# Side-chain requirements for a nanobody against type III pantothenate kinase

This site on a Bacteroidota type III pantothenate kinase presented a chemically mixed surface. Its helices carried aromatic and aliphatic side chains, while neighbouring loops exposed charges and backbone polar groups. A binder had to cover the hydrophobic patches while replacing the hydrogen bonds that the polar groups would otherwise make with water.

Target sequence: MNLVIDIGNTRVKLALFEKEIMVAFAQNEELTIGWLEDFINTYVNGTSSFTTIISSVAEEPDSIVKWLETQGKVIHLSQNIKVPLDIQYKSPETLGSDRLAGAVAAWNHYGPGNILVFQAGSCLTHEFLSKEGGFMGGAISPGMGMRFKSLHTFTSRLPLISHQEIRLLTGRTTEESILSGVINGMAAEIDGTINCYRDKYVELKVILTGGDLNYFDKRLKNSIFAHPNLVLDGLNLILRFNESIP

Starting nanobody (VHH) sequence: EVQLVESGGGVVQPGGSLRLSCAASGFTLSQQIMYWYRQAAGIERELIASIVMLGNTGYADSVKGRFTISRDNSENTMYLQMNSLRAEDTGLYYCVKLNDEKIGSYDPKPNKHWGQGTLVTVSS

A model of the two together, with the target as the first chain:
Amino acid sequence: MNLVIDIGNTRVKLALFEKEIMVAFAQNEELTIGWLEDFINTYVNGTSSFTTIISSVAEEPDSIVKWLETQGKVIHLSQNIKVPLDIQYKSPETLGSDRLAGAVAAWNHYGPGNILVFQAGSCLTHEFLSKEGGFMGGAISPGMGMRFKSLHTFTSRLPLISHQEIRLLTGRTTEESILSGVINGMAAEIDGTINCYRDKYVELKVILTGGDLNYFDKRLKNSIFAHPNLVLDGLNLILRFNESIP
Amino acid sequence: EVQLVESGGGVVQPGGSLRLSCAASGFTLSQQIMYWYRQAAGIERELIASIVMLGNTGYADSVKGRFTISRDNSENTMYLQMNSLRAEDTGLYYCVKLNDEKIGSYDPKPNKHWGQGTLVTVSS
Repeated sequence: MNLVIDIGNTRVKLALFEKEIMVAFAQNEELTIGWLEDFINTYVNGTSSFTTIISSVAEEPDSIVKWLETQGKVIHLSQNIKVPLDIQYKSPETLGSDRLAGAVAAWNHYGPGNILVFQAGSCLTHEFLSKEGGFMGGAISPGMGMRFKSLHTFTSRLPLISHQEIRLLTGRTTEESILSGVINGMAAEIDGTINCYRDKYVELKVILTGGDLNYFDKRLKNSIFAHPNLVLDGLNLILRFNESIP
Repeated sequence: EVQLVESGGGVVQPGGSLRLSCAASGFTLSQQIMYWYRQAAGIERELIASIVMLGNTGYADSVKGRFTISRDNSENTMYLQMNSLRAEDTGLYYCVKLNDEKIGSYDPKPNKHWGQGTLVTVSS
């Protein structure tokens, strides 16, 4: 049994894996020792050992990490860790752990080959994997929620808009204008980026993941592979890779 | 200590076949990222085949359809089956393992561990 903990900006995800297979999943807005103990006690026999990997884009909670260390080996993706991906990114020490884990999963599930991964979460990121070089890099832009919040925060009169379905390209109200600009704009950004990469790279596979995946997978003109929880799969692969090295 | 020992090279006529082997020690081959590279005289090393952690495979265009990478986890050995060999396939063939990638610190060490190579000569 391997425990995977993904601490994002807005969500915390827990997963249990047997080898490459996810056998349990939970998510919450906050990681607490009580929630973690309940999850583990539900799915892990009290006599079974488990190894944990932690990925965090935010501050790791020290008390929870110390508790996990009493339960078994704990691997932090932010440490000197071996990963099953060739990395050509020039600043790997500042690479977000979610971007790295997503790239690892994409390479090992869909590669080797030319692969473009979009992660639609707190940020909209992409990671490019080249057939010859592995992980080359990508881009970071604001995610859907951040775009809505920024329009409210940095203007005097625009309202704070929650996500809602929008079918119109031309918004007929201020709220519809915001919805279209953010949602249709992000879809156009993703499609345009895919087109640029396809102009340069043959046989490109495009993977879409992240918490906002469902808002975009049907809006894109380009064919994509939707892979929910790609980051969790990648974290499990990194954990297993480190278990297989003496 | 990681060790990679290639074998199975030799002289073969055009259109012939060879099977290269790479015996691995110091690590468990399963769930590793492994490569075959080749180097012709006066040319930079060329990535020709790879196998990823989950077992999917990839090939350079120059060898696709003719070469097959595989691994036998029970024997801790990787293979390259080379069919329909051509004169341009002549070269030194290397078994290569992805080394550890350190995240969060700079380390200028090479990211791959290389075997010594086995020579393949395709000539009439």

All structures and binding outcomes described here were predicted computationally, and none came from an experiment. Residues were numbered sequentially along each chain, not by an antibody scheme. Each variant was made from and compared with the parent sequence, meaning the best design up to that point.

## 1. Met53 to Phe

Met53 in the binder's CDR2 lay against target Pro84, Asn108, Leu237, Arg240 and Phe241, with a backbone hydrogen bond to Asn108. Mutation to Phe left predicted affinity about the same, and Met was kept. The ring preserved that bond and most of the packing, suggesting that either hydrophobic side chain suited this patch.

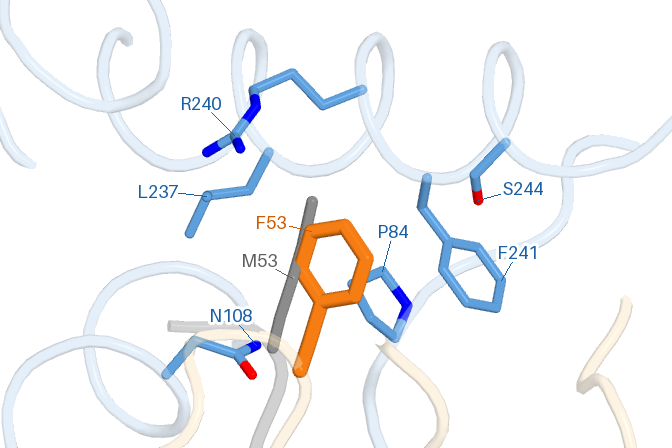
Binder Met53 (gray) to Phe (orange), with target residues in blue, including Pro84, Asn108, Leu237 and Phe241. These views use one predicted model apiece and draw its polar contacts as dashes; only those that persist from model to model count as bonds in the text.

## 2. Tyr35 to Lys

Tyr35 in CDR1 only grazed target Asp86. The predicted effect of Lys was neutral, so the parent sequence stood. Lys35 formed a salt bridge with Asp86, but binder Lys112 lost its own bridge to that residue, so one ion pair may simply have replaced another.

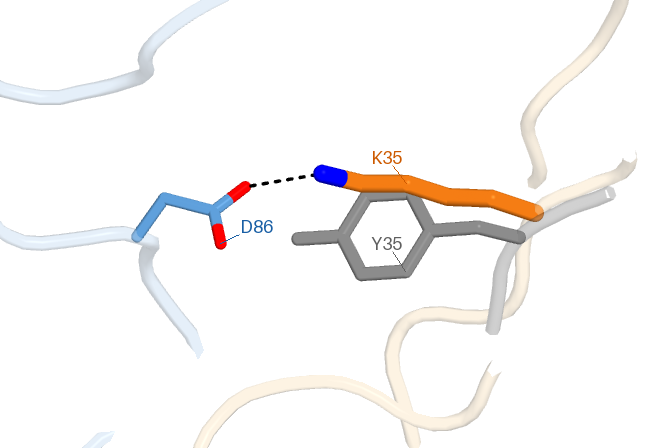
Binder Tyr35 to Lys, beside target Asp86.

## 3. Asp100 to Leu

Binder Asp100 in CDR3 rested against target Lys82. With Leu, predicted affinity was lower, and the mutation was discarded. Leu made only marginal contact with target Lys82, Val83, Leu85 and Ile87. Its bulkier, nonpolar side chain probably fitted poorly against this loop.

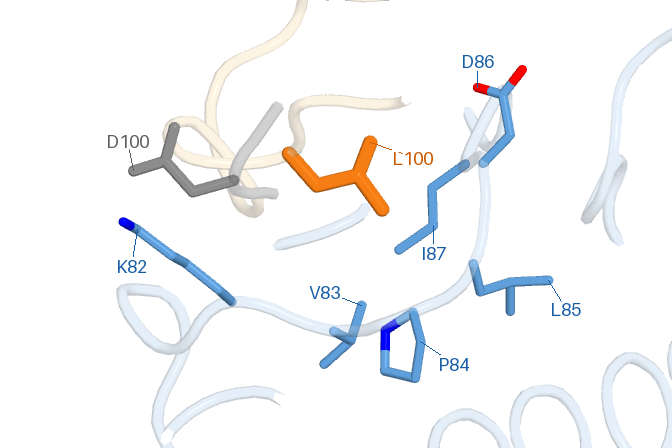
Binder Asp100 to Leu, along the target loop from Lys82 to Ile87.

## 4. Val52 to Leu

Val52 in CDR2 nestled among target Trp107, Asn108 and Pro112. Changing it to Leu had a strongly negative predicted effect, and Val stayed. No reliable pose emerged, so new contacts could not be assigned. One possibility was that the space accommodated compact Val but not a longer side chain.

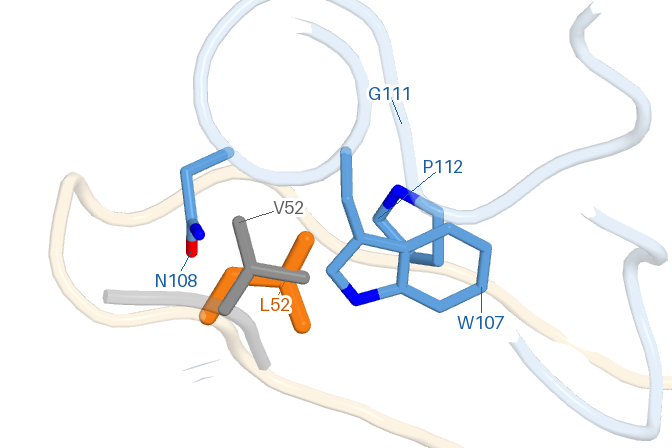
Binder Val52 to Leu, overlaid on the parent pose near target Trp107, Asn108 and Pro112.

## 5. Leu54 to Phe

Leu54 in CDR2 contacted target Asn108, His109 and Leu237. Predicted affinity was much lower for the Phe variant, which was dropped. Its placement on the target was uncertain, leaving the cause unresolved, although a rigid ring may have been too large for this helical surface.

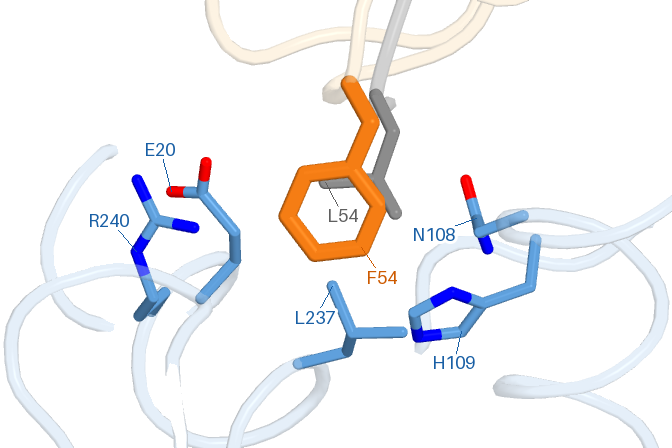
Binder Leu54 to Phe, with target Glu20, Asn108, His109 and Leu237.

## 6. Glu101 to Thr

Glu101 in CDR3 touched target Ile87 and held its negative charge near target Asp86. Thr gave higher predicted affinity, and this variant became the parent sequence.

Thr101 kept the Ile87 contact and formed a backbone-to-backbone hydrogen bond with target Val83. Binder Ser50, Ile103 and Tyr106 also gained contacts with target Pro112, Leu77 and Pro92, respectively. Removing the repulsion between carboxylates probably let CDR3 settle closer to the target loop.

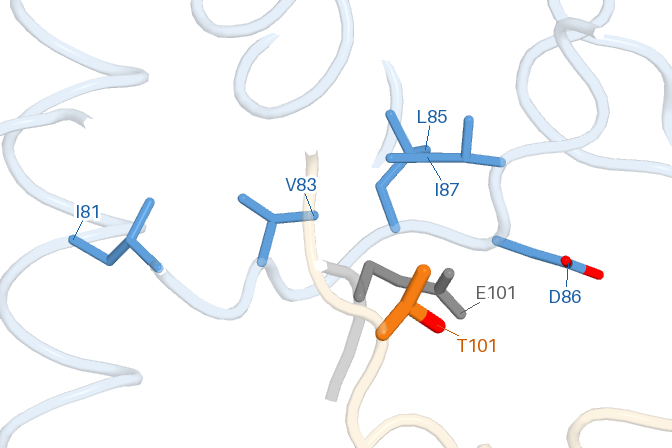
Binder Glu101 to Thr, near target Val83, Asp86 and Ile87.

## 7. Gln32 to Tyr

Gln32 in CDR1 made glancing contact with target Phe241 and Ser244. The predicted effect of Tyr was negative, and Gln was retained. The ring leaned on Phe241, but binder Ile33 and Met53 lost their packing against target Pro84 and Asn108, respectively. Making room for Tyr may have displaced these neighbours.

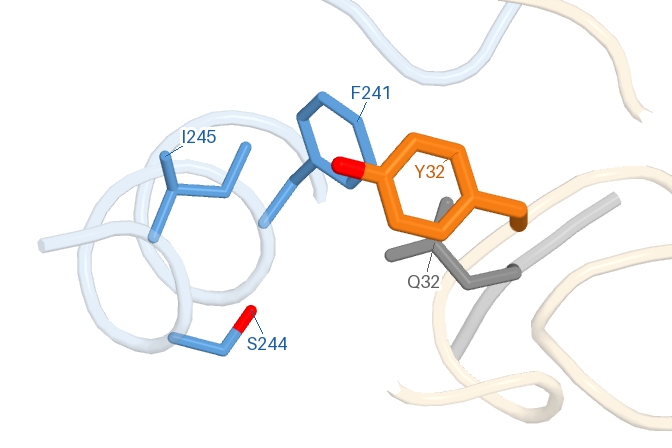
Binder Gln32 to Tyr, facing target Phe241, Ser244 and Ile245.

## 8. Asp107 to Ser

Binder Asp107 in CDR3 had no persistent contact with the target. Predicted affinity was essentially unchanged with Ser, which was not adopted. Ser found no stable partner either, consistent with a position outside the interface in this parent sequence.

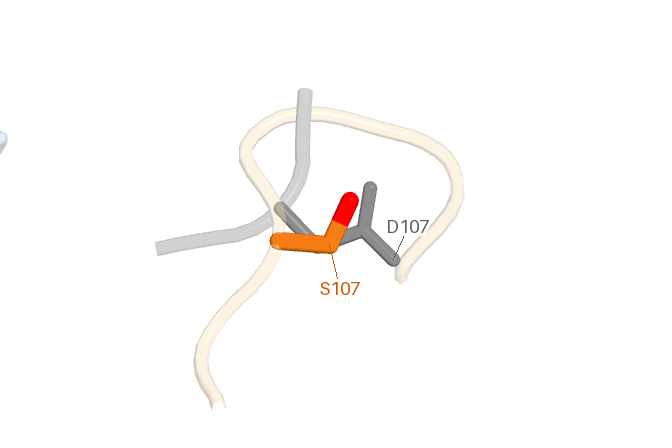
Binder Asp107 to Ser, with no target residue near enough to show.

## 9. Gln31 to Thr

Gln31 in CDR1 brushed target Arg240 and Phe241. Mutation to Thr made little difference to predicted affinity, and Gln remained. Thr31 hydrogen-bonded to target Ser244, while binder Asp61 lost its salt bridge with target Lys131, so the gain and loss may have cancelled.

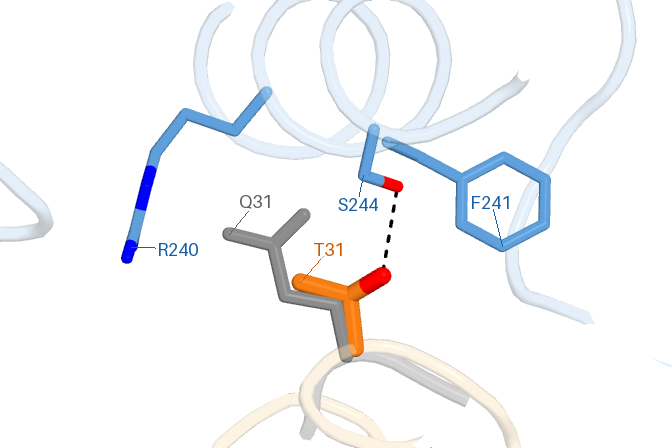
Binder Gln31 to Thr, beside target Arg240, Phe241 and Ser244.

## 10. Ile33 to Thr

Ile33 in CDR1 sat against target Pro84. Thr had a positive predicted effect and joined Thr101 in the parent sequence.

Thr33 both packed against target Trp107 and hydrogen-bonded to it. Binder Gln31 and Gln32 gained packing on target Ser244 and Phe241, and binder Tyr35 bonded to the backbone of target Glu132. In exchange, binder Met53 lost some packing and binder Tyr59 lost its backbone bond to target Lys131. The smaller, hydroxyl-bearing side chain appeared to seat CDR1 more favourably.

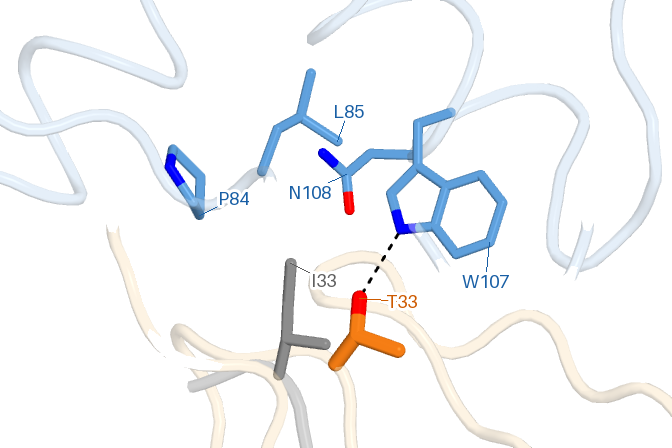
Binder Ile33 to Thr, among target Pro84, Leu85, Trp107 and Asn108.

## 11. Asp107 to Ser with Thr33 present

In the updated parent sequence, binder Asp107 made a backbone hydrogen bond to target Gln88. The predicted effect of Ser was again neutral, and Asp was kept. Ser107 bonded to target Asp86 and, through its backbone, to that of Ile87, while binder Asn111 lost packing against Asp86. These alternative arrangements seemed roughly equivalent.

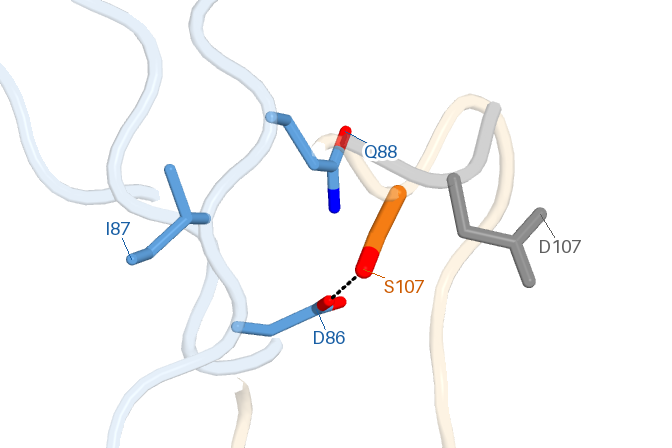
Binder Asp107 to Ser, near target Asp86, Ile87 and Gln88.

## 12. Asn56 to Trp

Asn56 in CDR2 hydrogen-bonded to the backbone of target Asn108, His109 and Gly111. Replacing it with Trp gave far lower predicted affinity, and the variant was set aside.

The binder shifted on the target, placing Trp56 against target Glu20, Asn108, Leu237, Arg240 and Phe241. Binder Thr33 lost its bond to target Trp107, and binder Gln31 and Gln32 lost packing. The indole's broad contact apparently could not compensate for the lost backbone bonds and the displacement of CDR1.

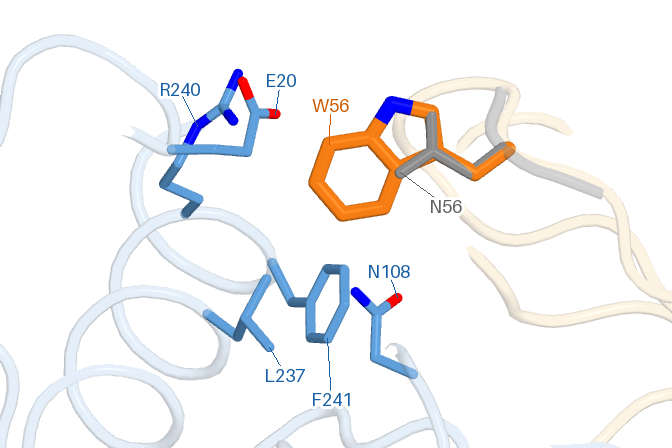
Binder Asn56 to Trp, with the parent overlaid on the variant's pose near target Glu20, Asn108, Leu237 and Phe241.

## 13. Asp100 to Ala

Binder Asp100 now touched both Lys82 and Phe241 of the target. Predicted affinity was higher with Ala, which was carried into the parent sequence.

Ala kept the same partners, and binder Asn56 lost its bond to target Gly111, so the contacts alone did not explain the gain. Given the Leu result, small size probably mattered: a methyl group could fit here while avoiding the cost of partly burying a carboxylate.

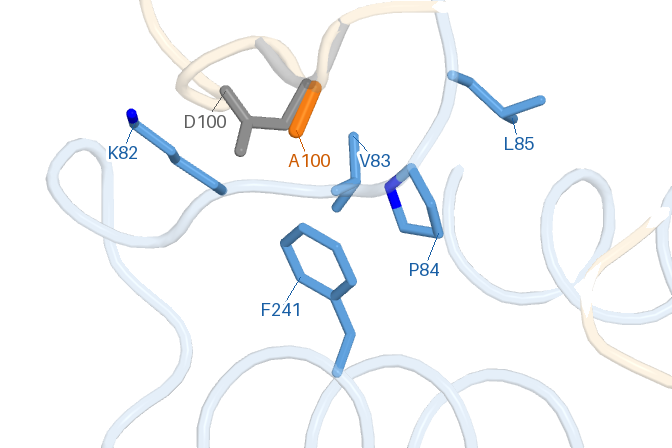
Binder Asp100 to Ala, with target Lys82, Pro84 and Phe241.

## 14. Asp107 to Ser with Ala100 present

Binder Asp107 still made its backbone bond to target Gln88. With Ser, predicted affinity stayed level, and the parent sequence was unchanged. The Ser107 backbone paired with that of target Ile87, and binder Asn56 regained its bond to target Gly111. Across these backgrounds, the Asp side chain appeared dispensable.

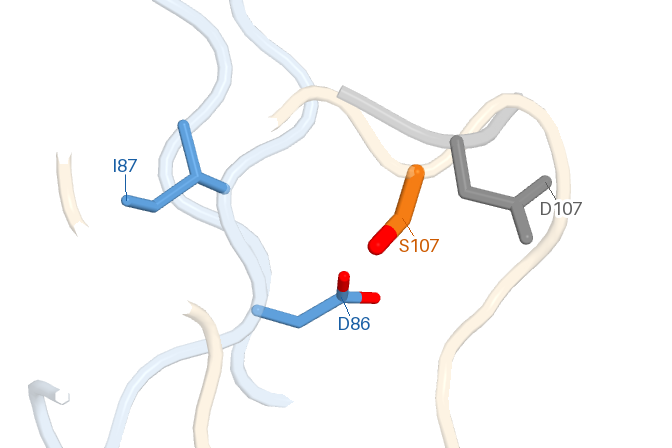
Binder Asp107 to Ser, beside target Asp86 and Ile87.

## 15. Ala100 to Arg

Binder Ala100 lay against target Lys82 and Phe241. The predicted effect of Arg was large and negative, so Ala was retained. Arg kept those contacts and reached target Ile245, but binder Tyr35 and Leu98 lost contacts with target Gly133. As with Leu, bulk was a likely cause, perhaps compounded by a positive charge beside Lys82.

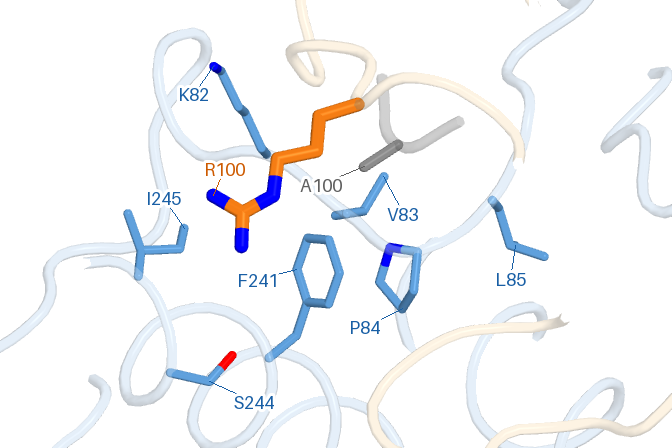
Binder Ala100 to Arg, near target Lys82, Phe241 and Ile245.

## 16. Asn56 to Val

In this parent sequence, binder Asn56 bonded to the backbone of target Asn108 and His109. Val lowered predicted affinity and was not kept. It touched target Gly111 but had no polar side-chain group to replace those bonds. Since neither small Val nor large Trp substituted well, the amide's hydrogen bonding was probably the important feature.

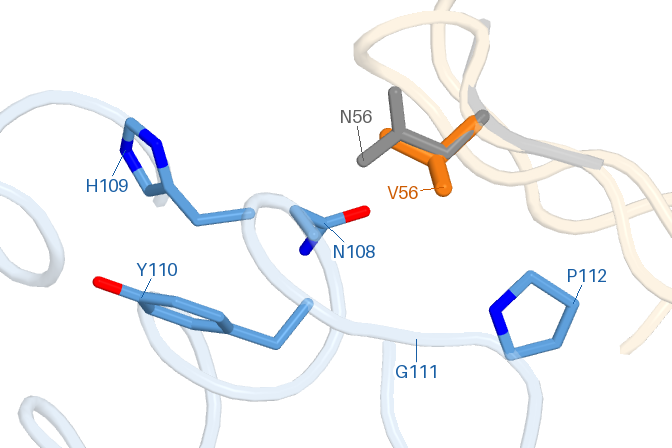
Binder Asn56 to Val, along target residues Asn108 to Pro112.

## 17. Ile103 to Arg

Ile103 in CDR3 occupied a hydrophobic patch formed by target Leu77, Ile81, Val83 and Leu100, and its backbone bonded to that of Ile81. Predicted affinity was similar with Arg, and Ile stayed.

Arg103 preserved the backbone bond, ran along target Gln79, Ile81, Ser97 and Leu100, and hydrogen-bonded to the backbone of target Leu77 and Leu95. Its aliphatic stem and polar tip may together have offset the lost hydrophobic contacts.

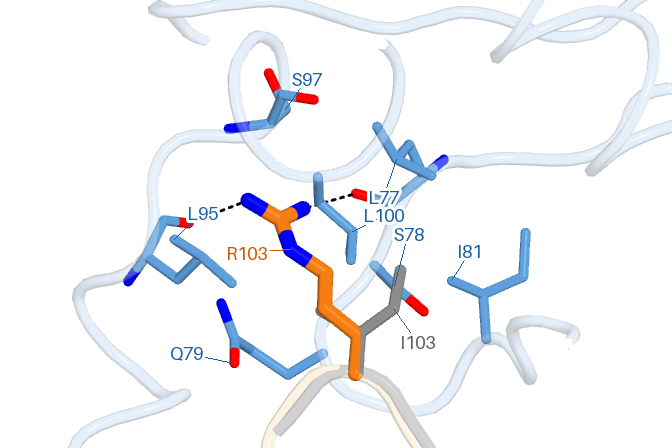
Binder Ile103 to Arg, among target Leu77, Ile81, Leu95 and Leu100.

## Final design and site preferences

The best design combined Ile33 to Thr, Asp100 to Ala and Glu101 to Thr. Its predicted affinity was far higher than that of the starting nanobody, and its interface was modelled with confidence.

Final sequence: EVQLVESGGGVVQPGGSLRLSCAASGFTLSQQTMYWYRQAAGIERELIASIVMLGNTGYADSVKGRFTISRDNSENTMYLQMNSLRAEDTGLYYCVKLNATKIGSYDPKPNKHWGQGTLVTVSS

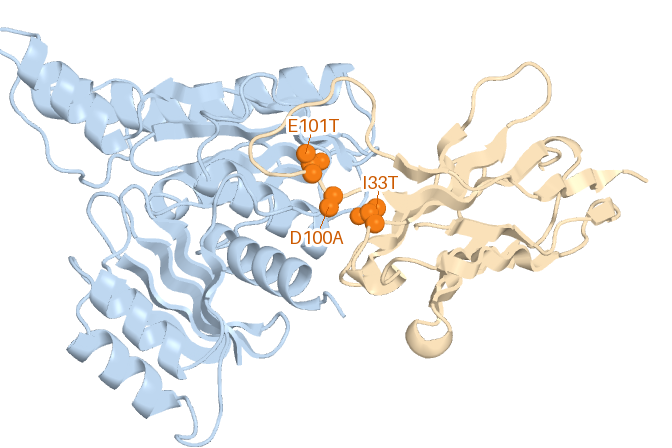
The final complex, with the target in pale blue, the binder in pale orange and the mutated side chains Thr33, Ala100 and Thr101 as orange spheres.

In CDR3, the predictions favoured small, uncharged side chains along the target's Lys82 to Ile87 loop: Ala at binder position 100 and Thr at 101. Binder residues 101 and 103 held the backbone of target Val83 and Ile81, and position 103 accepted either Ile or Arg.

Around target Trp107 to Pro112, the predictions favoured compact packing and well-placed hydrogen bonds. In the binder, this meant a small hydroxyl-bearing residue at 33, aliphatic Val52 and Leu54, hydrophobic Met or Phe at 53, and the Asn56 amide facing the target backbone. Binder positions 31, 35 and 107 tolerated the substitutions tried.

The predictions disfavoured a negative charge at binder position 101, loss of the amide at 56, and the larger side chains tried at 32, 52, 54 and 100. Overall, they rewarded close fit and satisfied polar groups more than added bulk.